Engineer: The target is an endonuclease domain-containing protein from Saprospiraceae, possibly just one domain of it: MRHDEAIYFARSLRKNMTSSEKIFREKVRNRRLLGLRFLRQYKIAHSEVLGITNYFFADFYCHELKLIVEVDGRIHKNQKEYDLERERILKEMRYHVYRIKNEEVSSSLAISKFINYCEDLKKI

The starting binder is a nanobody: QVQLVESGGGLVQVGGSLRLSCVVSGSISSINTIGWYRQAPGKRREMVADILGDGETYYAGSVKGRFTISRDNAKKTSYLQMNNVKPEDTGVYYCRLEDIRIYWGQGTQVTVSS

The predicted pose of the binder on its target:
């Protein structure tokens, strides 16, 4: 059986960012957002089965906040159960997970909400 | 299985330097984070520095510019170079490995004296 992370893995292999990912990257690159560094296509080992390490792949990751940011289009309904389990595991590993919809990356309101969220995490 | 052994602690004078080492043994993933944390008496254990598998480094504001974290993946070892030490740097320094699980070393005492 292929690993449940195949969709995220395929995204991690592509050389070109989606347009939404490019927009988000421009907002965070070079510590532009709150002085924080965001890494692209971050790989997280989460389990080992029969000597094989299984990974989650994050669109963006801020180590200073333990924050995973998913820049996401609508995914087929069959992925909802996987996404919920993935999010549960990541939260157990003490990661914060924030999802930004593709149509929200250009919204000043949505980006302001994201910035406020990041500011709240910095206080912890 | 996975064990972390710190070394290099001891007595150092204010303004001096000290180099800590952490050797990791056992089976670990190829992408992990190694960090140094410290705890002074009566205080919480706090992050000092982290180094990710790709070499990206992060520092607490109190040590930035004075401490340098590095790693040698071939030796499975992390180093913390502590320069221009201050009395507030006194404490037990722990190596932390963030892999699938979090592992801690037993700690090494650093004491800064005037």
């Amino acid at each position: 059986m292929r690993h449940d992370e195949a969709i995220y893995f395929a995204r991690s292999l592509r050389k070109n960012m989606t347009s939404s990912e490019k927009i988000f990257r421009e907002k965070v690159r070079n510590r532009r957002l709150l002085g924080l560094r965001f890494l692209r296509q971050y790989k997280i080992a989460h389990s080992e089965v029969l000597g094989i390490t299984n990974y989650f792949f994050a669109d963006f990751y801020c180590h200073e906040l333990k924050l995973i940011v998913e820049v996401d289009g609508r995914i087929h309904k069959n992925q909802k159960e996987y996404d919920l389990e993935r999010e549960r595991i990541l939260k157990e590993m003490r990661y914060h997970v924030y999802r930004i919809k593709n149509e929200e990356v250009s919204s000043s309101l949505a980006i302001s909400k994201f910035i406020n969220y990041c500011e709240d995490l910095k206080k912890i | 299985q996975v064990q972390l052994v710190e070394s290099g602690g001891g007595l150092v004078q204010v303004g001096g330097s000290l180099r800590l080492s952490c050797v990791v043994s056992g089976s670990i993933s190829s992408i992990n984070t190694i960090g140094w944390y410290r705890q002074a008496p009566g205080k919480r254990r706090e992050m000092v520095a982290d180094i990710l598998g790709d070499g990206e480094t992060y520092y607490a504001g109190s040590v930035k510019g004075r401490f340098t974290i590095s790693r040698d993946n071939a030796k499975k070892t992390s180093y913390l170079q502590m320069n221009n030490v201050k009395p507030e740097d006194t404490g037990v320094y722990y190596c932390r490995l963030e892999d699938i699980r979090i592992y801690w070393g037993q700690g090494t005492q650093v004491t800064v004296s005037s």

How does it sit?

Analyst: All structures and outcomes here are computed from predicted models of the interface, not measured. Numbering is sequential along each chain, not by an antibody scheme. In CDR1, Ile31 rests against target Lys43 and Tyr55. In CDR2, Asp50, Leu52 and Tyr58 gather around the target's helical His63, while Glu56 pairs with target Arg37. In CDR3, Glu98 pairs with target Lys66, and Ile100 lies along a target strand.

Engineer: What does the binder change Ile100Leu do?

Analyst: Ile100 touches that strand from Ala45 through Glu48. With leucine, predicted affinity is lower, so the starting design remains the parent, the one to build on. Leucine keeps target Ala45, His46 and Ser47 but misses Glu48. A side chain branching nearer the backbone may fit better.

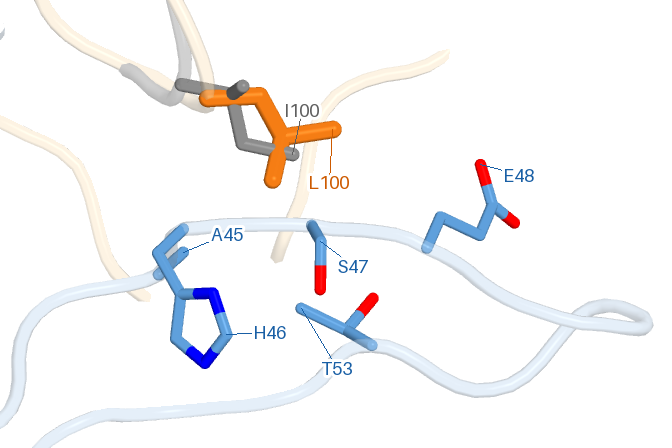
Ile100Leu beside target Ala45 through Glu48, with the old side chain gray, the new one orange and target residues blue. Here and below, any dashes link polar atoms that lie close in one sampled model; the text goes by what most predictions agree on, which may be fewer bonds.

Engineer: And Ile28Val with Ser30Tyr, in CDR1?

Analyst: Ile28 has no stable contact, and Ser30 only grazes target Tyr55. The modelled interface improves, and this becomes the parent. Tyr30 lies against target Lys43, Ala45 and Tyr55, while Val28 stays unengaged. Binder Asn32 gains a hydrogen bond to the target's Ala45 backbone, and binder Ser29 one to target Thr53. Binder Ile31 loses its contacts, and Ile100 leaves target Ala45. The ring's broad surface plausibly helps, but this step doesn't separate the changes.

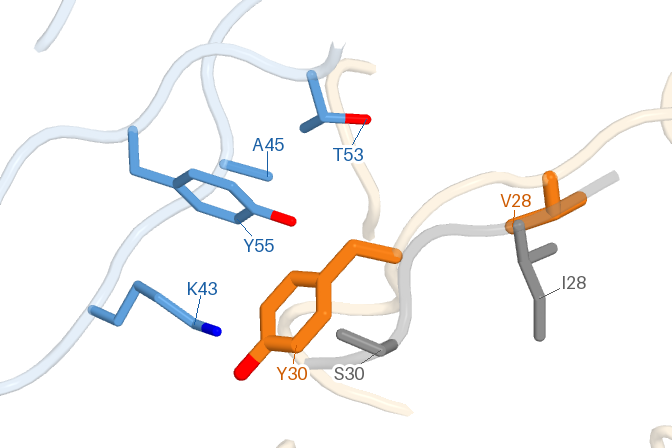
Ile28Val and Ser30Tyr with target Lys43, Ala45, Thr53 and Tyr55.

Engineer: What about Asp99Ala, in CDR3?

Analyst: Asp99 just brushes target Ala45 and Met93. Alanine is superior by the score and is carried forward. It brushes the same residues, while binder Ser29 loses its hydrogen bond and binder Ile102 loses contact with target Arg94. The contacts don't explain the gain; perhaps a small, uncharged residue suits the loop.

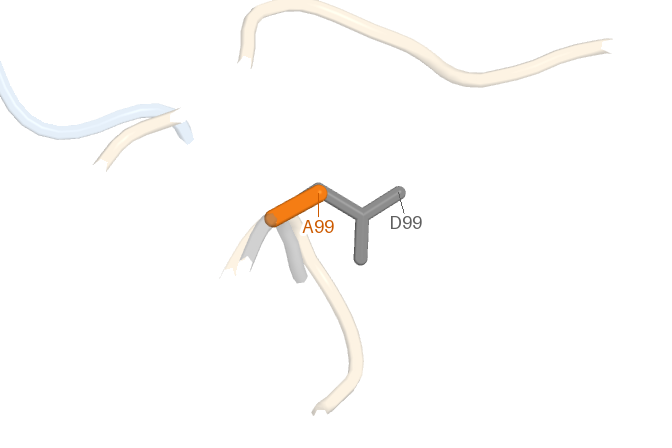
Asp99Ala, with no target residue close enough to draw.

Engineer: How does Asp50Thr fare?

Analyst: Asp50 touches target His63 and hydrogen-bonds to it. The modelled interface deteriorates, so aspartate stays. Threonine keeps the contact without the bond, suggesting that the carboxylate is the better partner for histidine. A close approach of like charges, binder Arg96 and target Lys66, also disappears, evidently without compensating.

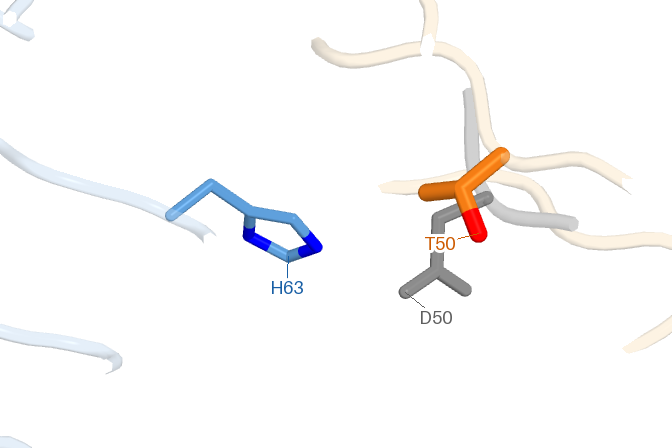
Asp50Thr beside target His63.

Engineer: And Asn32Gly with Thr33Ile, in CDR1?

Analyst: Asn32 meets target Ile44 and Ala45, bonding to the latter's backbone; Thr33 skims target Tyr42 and His63. Predicted affinity is far lower, and neither change is kept. Gly32 makes no lasting contact, Ile33 still only skims, the pose shifts, and binder Tyr30 leaves target Lys43. Losing the amide's hold on the strand is a likely cause, though isoleucine may contribute.

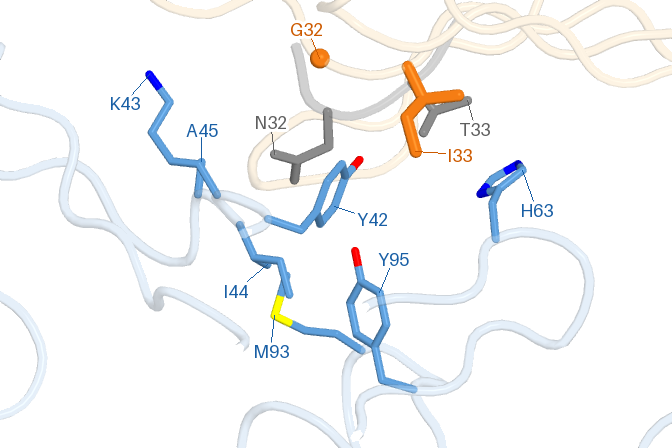
Asn32Gly and Thr33Ile with target Tyr42 through Ala45 and His63.

Engineer: What happens with Glu56Trp and Tyr58Lys?

Analyst: Glu56 touches target loop residues Arg37 and Leu39, forming a salt bridge with the arginine. Tyr58 covers target His63 and Glu64. The pair is far inferior by the score and is dropped. Trp56 touches Arg37 but cannot pair with its charge. Lys58 keeps tyrosine's partners and bonds to the backbone of target Glu64. Losing the salt bridge, the tyrosine ring or both may outweigh that bond.

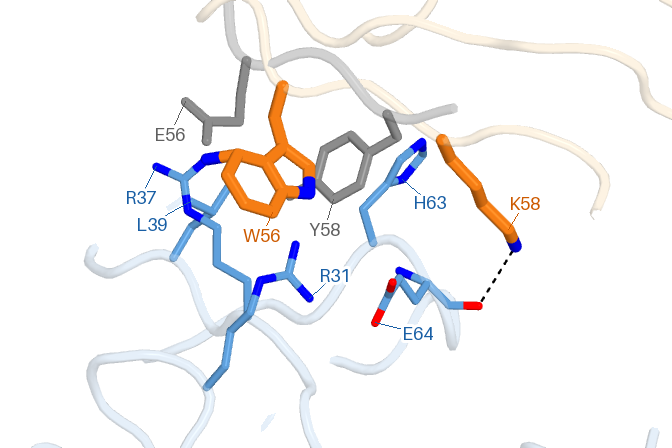
Glu56Trp and Tyr58Lys with target Arg37, Leu39, His63 and Glu64.

Engineer: What about Ile34Met with Ile100Val?

Analyst: Ile34, in CDR1, has no regular partner, and Ile100 now touches target His46, Ser47 and Glu48. Predicted affinity is about the same, so the parent stands. Met34 remains unengaged, and Val100 trades target Glu48 for Ala45. Leucine makes those same contacts, so valine's isoleucine-like branching may matter more than reaching Glu48, although the parent and companion change differ.

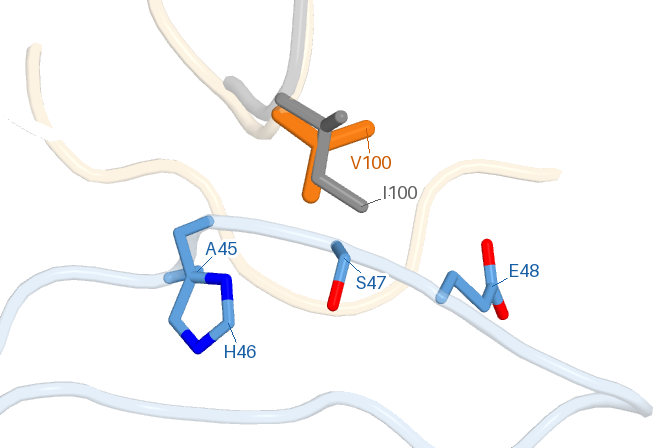
Ile100Val along target Ala45 through Glu48.

Engineer: And Glu56Asp alone?

Analyst: Glu56 bridges to target Arg37 and touches Leu39. The modelled interface holds level, and glutamate stays. The shorter aspartate gives up Leu39 but preserves the salt bridge, suggesting that charge counts for more than length here.

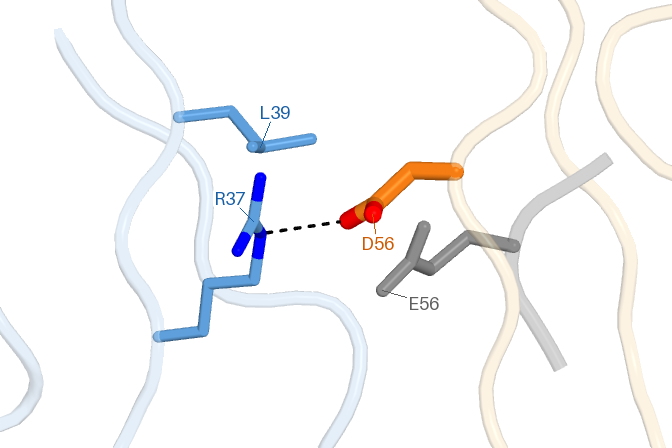
Glu56Asp beside target Arg37 and Leu39.

Engineer: What does Tyr58Glu do?

Analyst: Tyr58 lies on the target helix at His63 and Glu64. Predicted affinity falls sharply, and the change is discarded. No reliable pose emerges, so new contacts can't be read. Replacing the ring with an acid probably costs packing and may repel target Glu64.

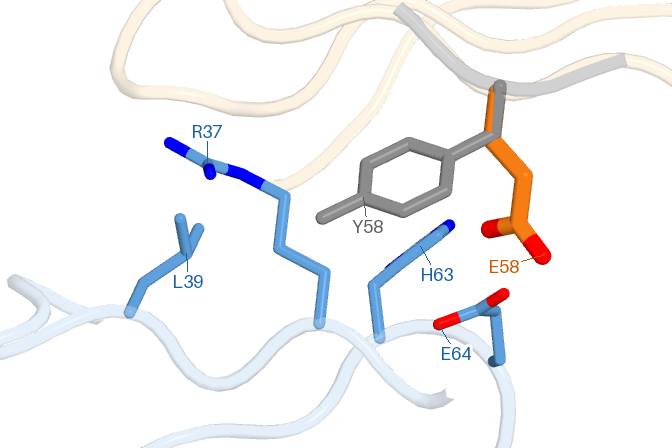
Tyr58Glu laid onto the parent's pose, with target Arg37, Leu39, His63 and Glu64.

Engineer: How about Glu98Asp?

Analyst: Glu98 forms a salt bridge with target Lys66 and a hydrogen bond with target Tyr95. The variant is comparable by the score, leaving the parent in place. Asp98 retains only the bridge, while binder Ile100 regains target Ala45. The charge pair seems to be the important part.

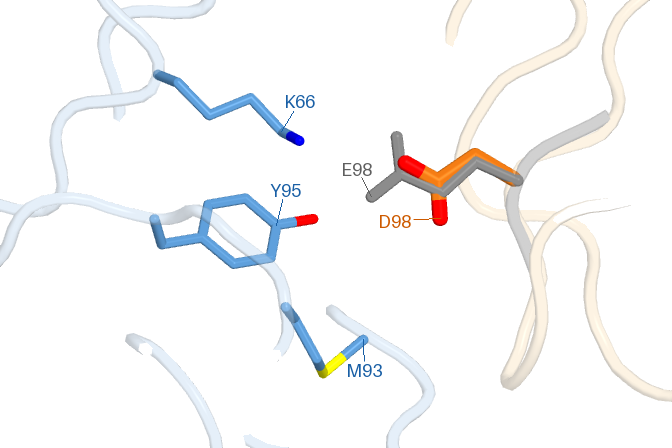
Glu98Asp with target Lys66, Met93 and Tyr95.

Engineer: And Leu52Lys?

Analyst: Leu52 nestles against target Tyr42 and His63. The modelled interface deteriorates severely, so leucine stays. The variant can't be placed on the target with confidence. Those rings probably prefer a nonpolar neighbor, since shielding a lysine's charge from water is costly.

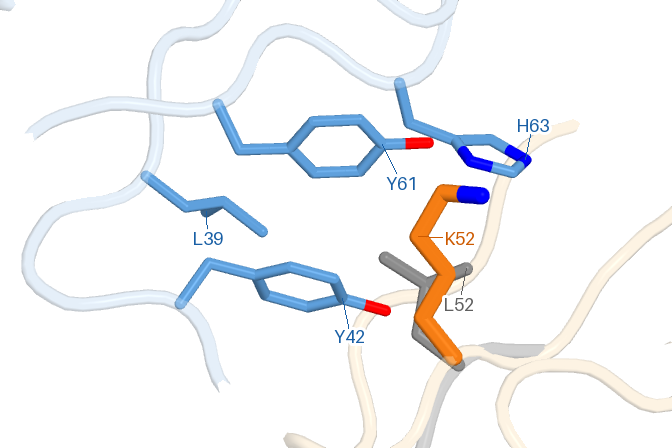
Leu52Lys laid onto the parent's pose, with target Leu39, Tyr42, Tyr61 and His63.

Engineer: What if Glu56Asp comes with Ile102Glu?

Analyst: Glu56 meets target Arg37 and Leu39, while Ile102, in CDR3, has no consistent contact in this parent. Predicted affinity is essentially unchanged, and neither is adopted. Asp56 keeps just the salt bridge, which again appears sufficient, and Glu102 hardly reaches target Arg94.

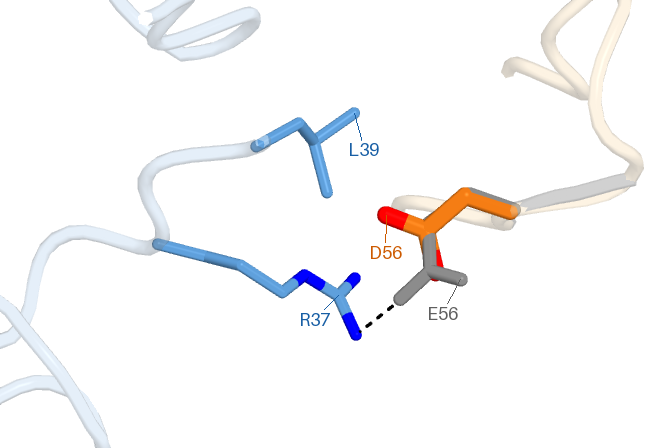
Glu56Asp with target Arg37 and Leu39.

Engineer: What comes of Tyr58Val?

Analyst: The tyrosine spans target His63 and Glu64. Valine is inferior by the score and isn't kept. It reaches only His63, and binder Lys64 comes near the similarly charged target Arg31. Since an uncharged replacement also falls short, the ring's size and flatness probably matter.

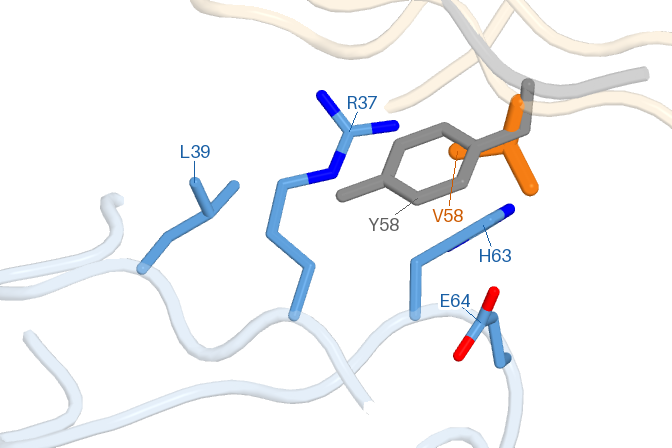
Tyr58Val with target Arg37, Leu39, His63 and Glu64.

Engineer: And Ala99Val?

Analyst: Ala99 lightly touches target Ala45 and Met93. This step gives much lower predicted affinity, so alanine remains. Valine makes the same faint contacts, and binder Ile100 loses target Glu48, which hardly explains so large a drop. With aspartate and valine both behind alanine, the loop may have room only for something small.

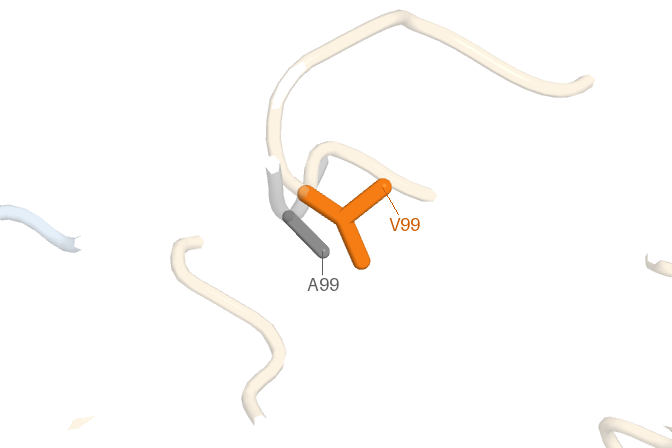
Ala99Val, with no target residue near enough to show.

Engineer: What about Ile100Val with Ile102Glu?

Analyst: Ile100 runs along target His46, Ser47 and Glu48, and Ile102 has no settled partner. The modelled interface neither improves nor deteriorates appreciably, and the parent is retained. Val100 again swaps target Glu48 for Ala45, and Glu102 forms a salt bridge with target Arg94. That bridge brings no evident gain in this pairing, perhaps because water competes for both charges.

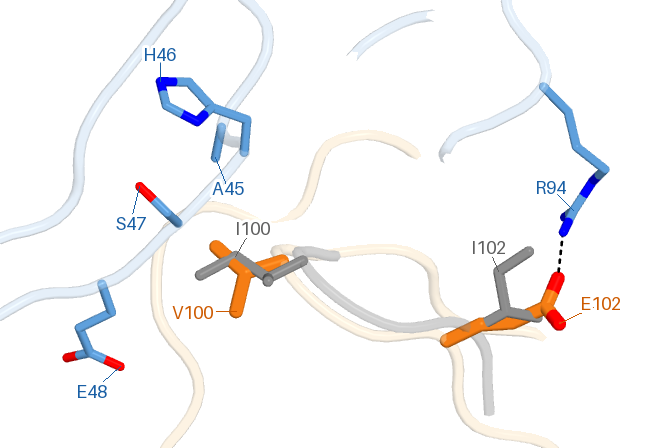
Ile100Val and Ile102Glu with target Ala45 through Glu48 and Arg94.

Engineer: How does Tyr30Asn fare?

Analyst: Tyr30 rests on target Lys43, Ala45 and Tyr55. Predicted affinity is lower, and tyrosine stays. Asn30 touches and hydrogen-bonds to target Thr53 and Tyr55, and binder Ser29 also bonds to Thr53. These polar links apparently don't replace a ring spread across the strands.

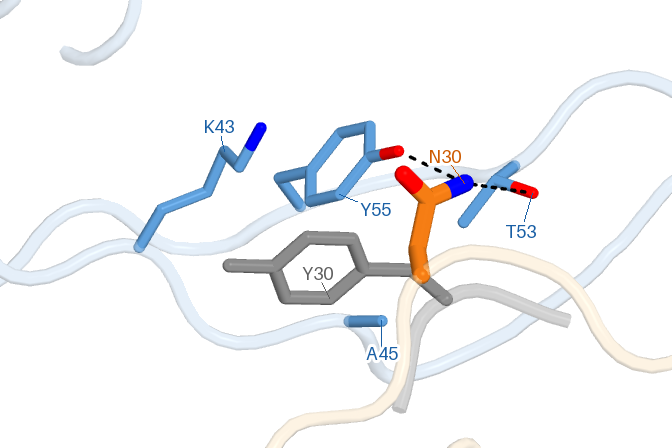
Tyr30Asn with target Lys43, Ala45, Thr53 and Tyr55.

Engineer: Which design is best overall?

Analyst: The one carrying Ile28Val, Ser30Tyr and Asp99Ala. It is far superior to the start by the score, though its predicted interface is only moderately confident. Its sequence is: QVQLVESGGGLVQVGGSLRLSCVVSGSVSYINTIGWYRQAPGKRREMVADILGDGETYYAGSVKGRFTISRDNAKKTSYLQMNNVKPEDTGVYYCRLEAIRIYWGQGTQVTVSS

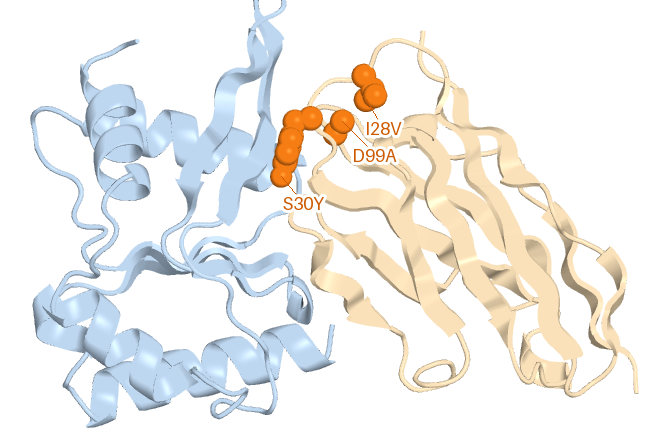
The whole final complex, target pale blue and binder pale orange, with side chains that differ from the start as orange spheres.

Engineer: So what does this target want from a binder?

Analyst: Along the target's strands, the predictions favor an aromatic ring at binder position 30, an isoleucine or valine at 100, and probably Asn32 for its backbone hydrogen bond. Around target His63, they favor the binder's hydrogen-bonding Asp50, nonpolar Leu52 and aromatic Tyr58. Acids of either length serve at binder positions 56 and 98, facing target Arg37 and Lys66, and small alanine does best at 99. They argue against lysine at 52, anything bulkier at 99, leucine at 100, and trading either tyrosine for a smaller or charged residue, even one that adds hydrogen bonds.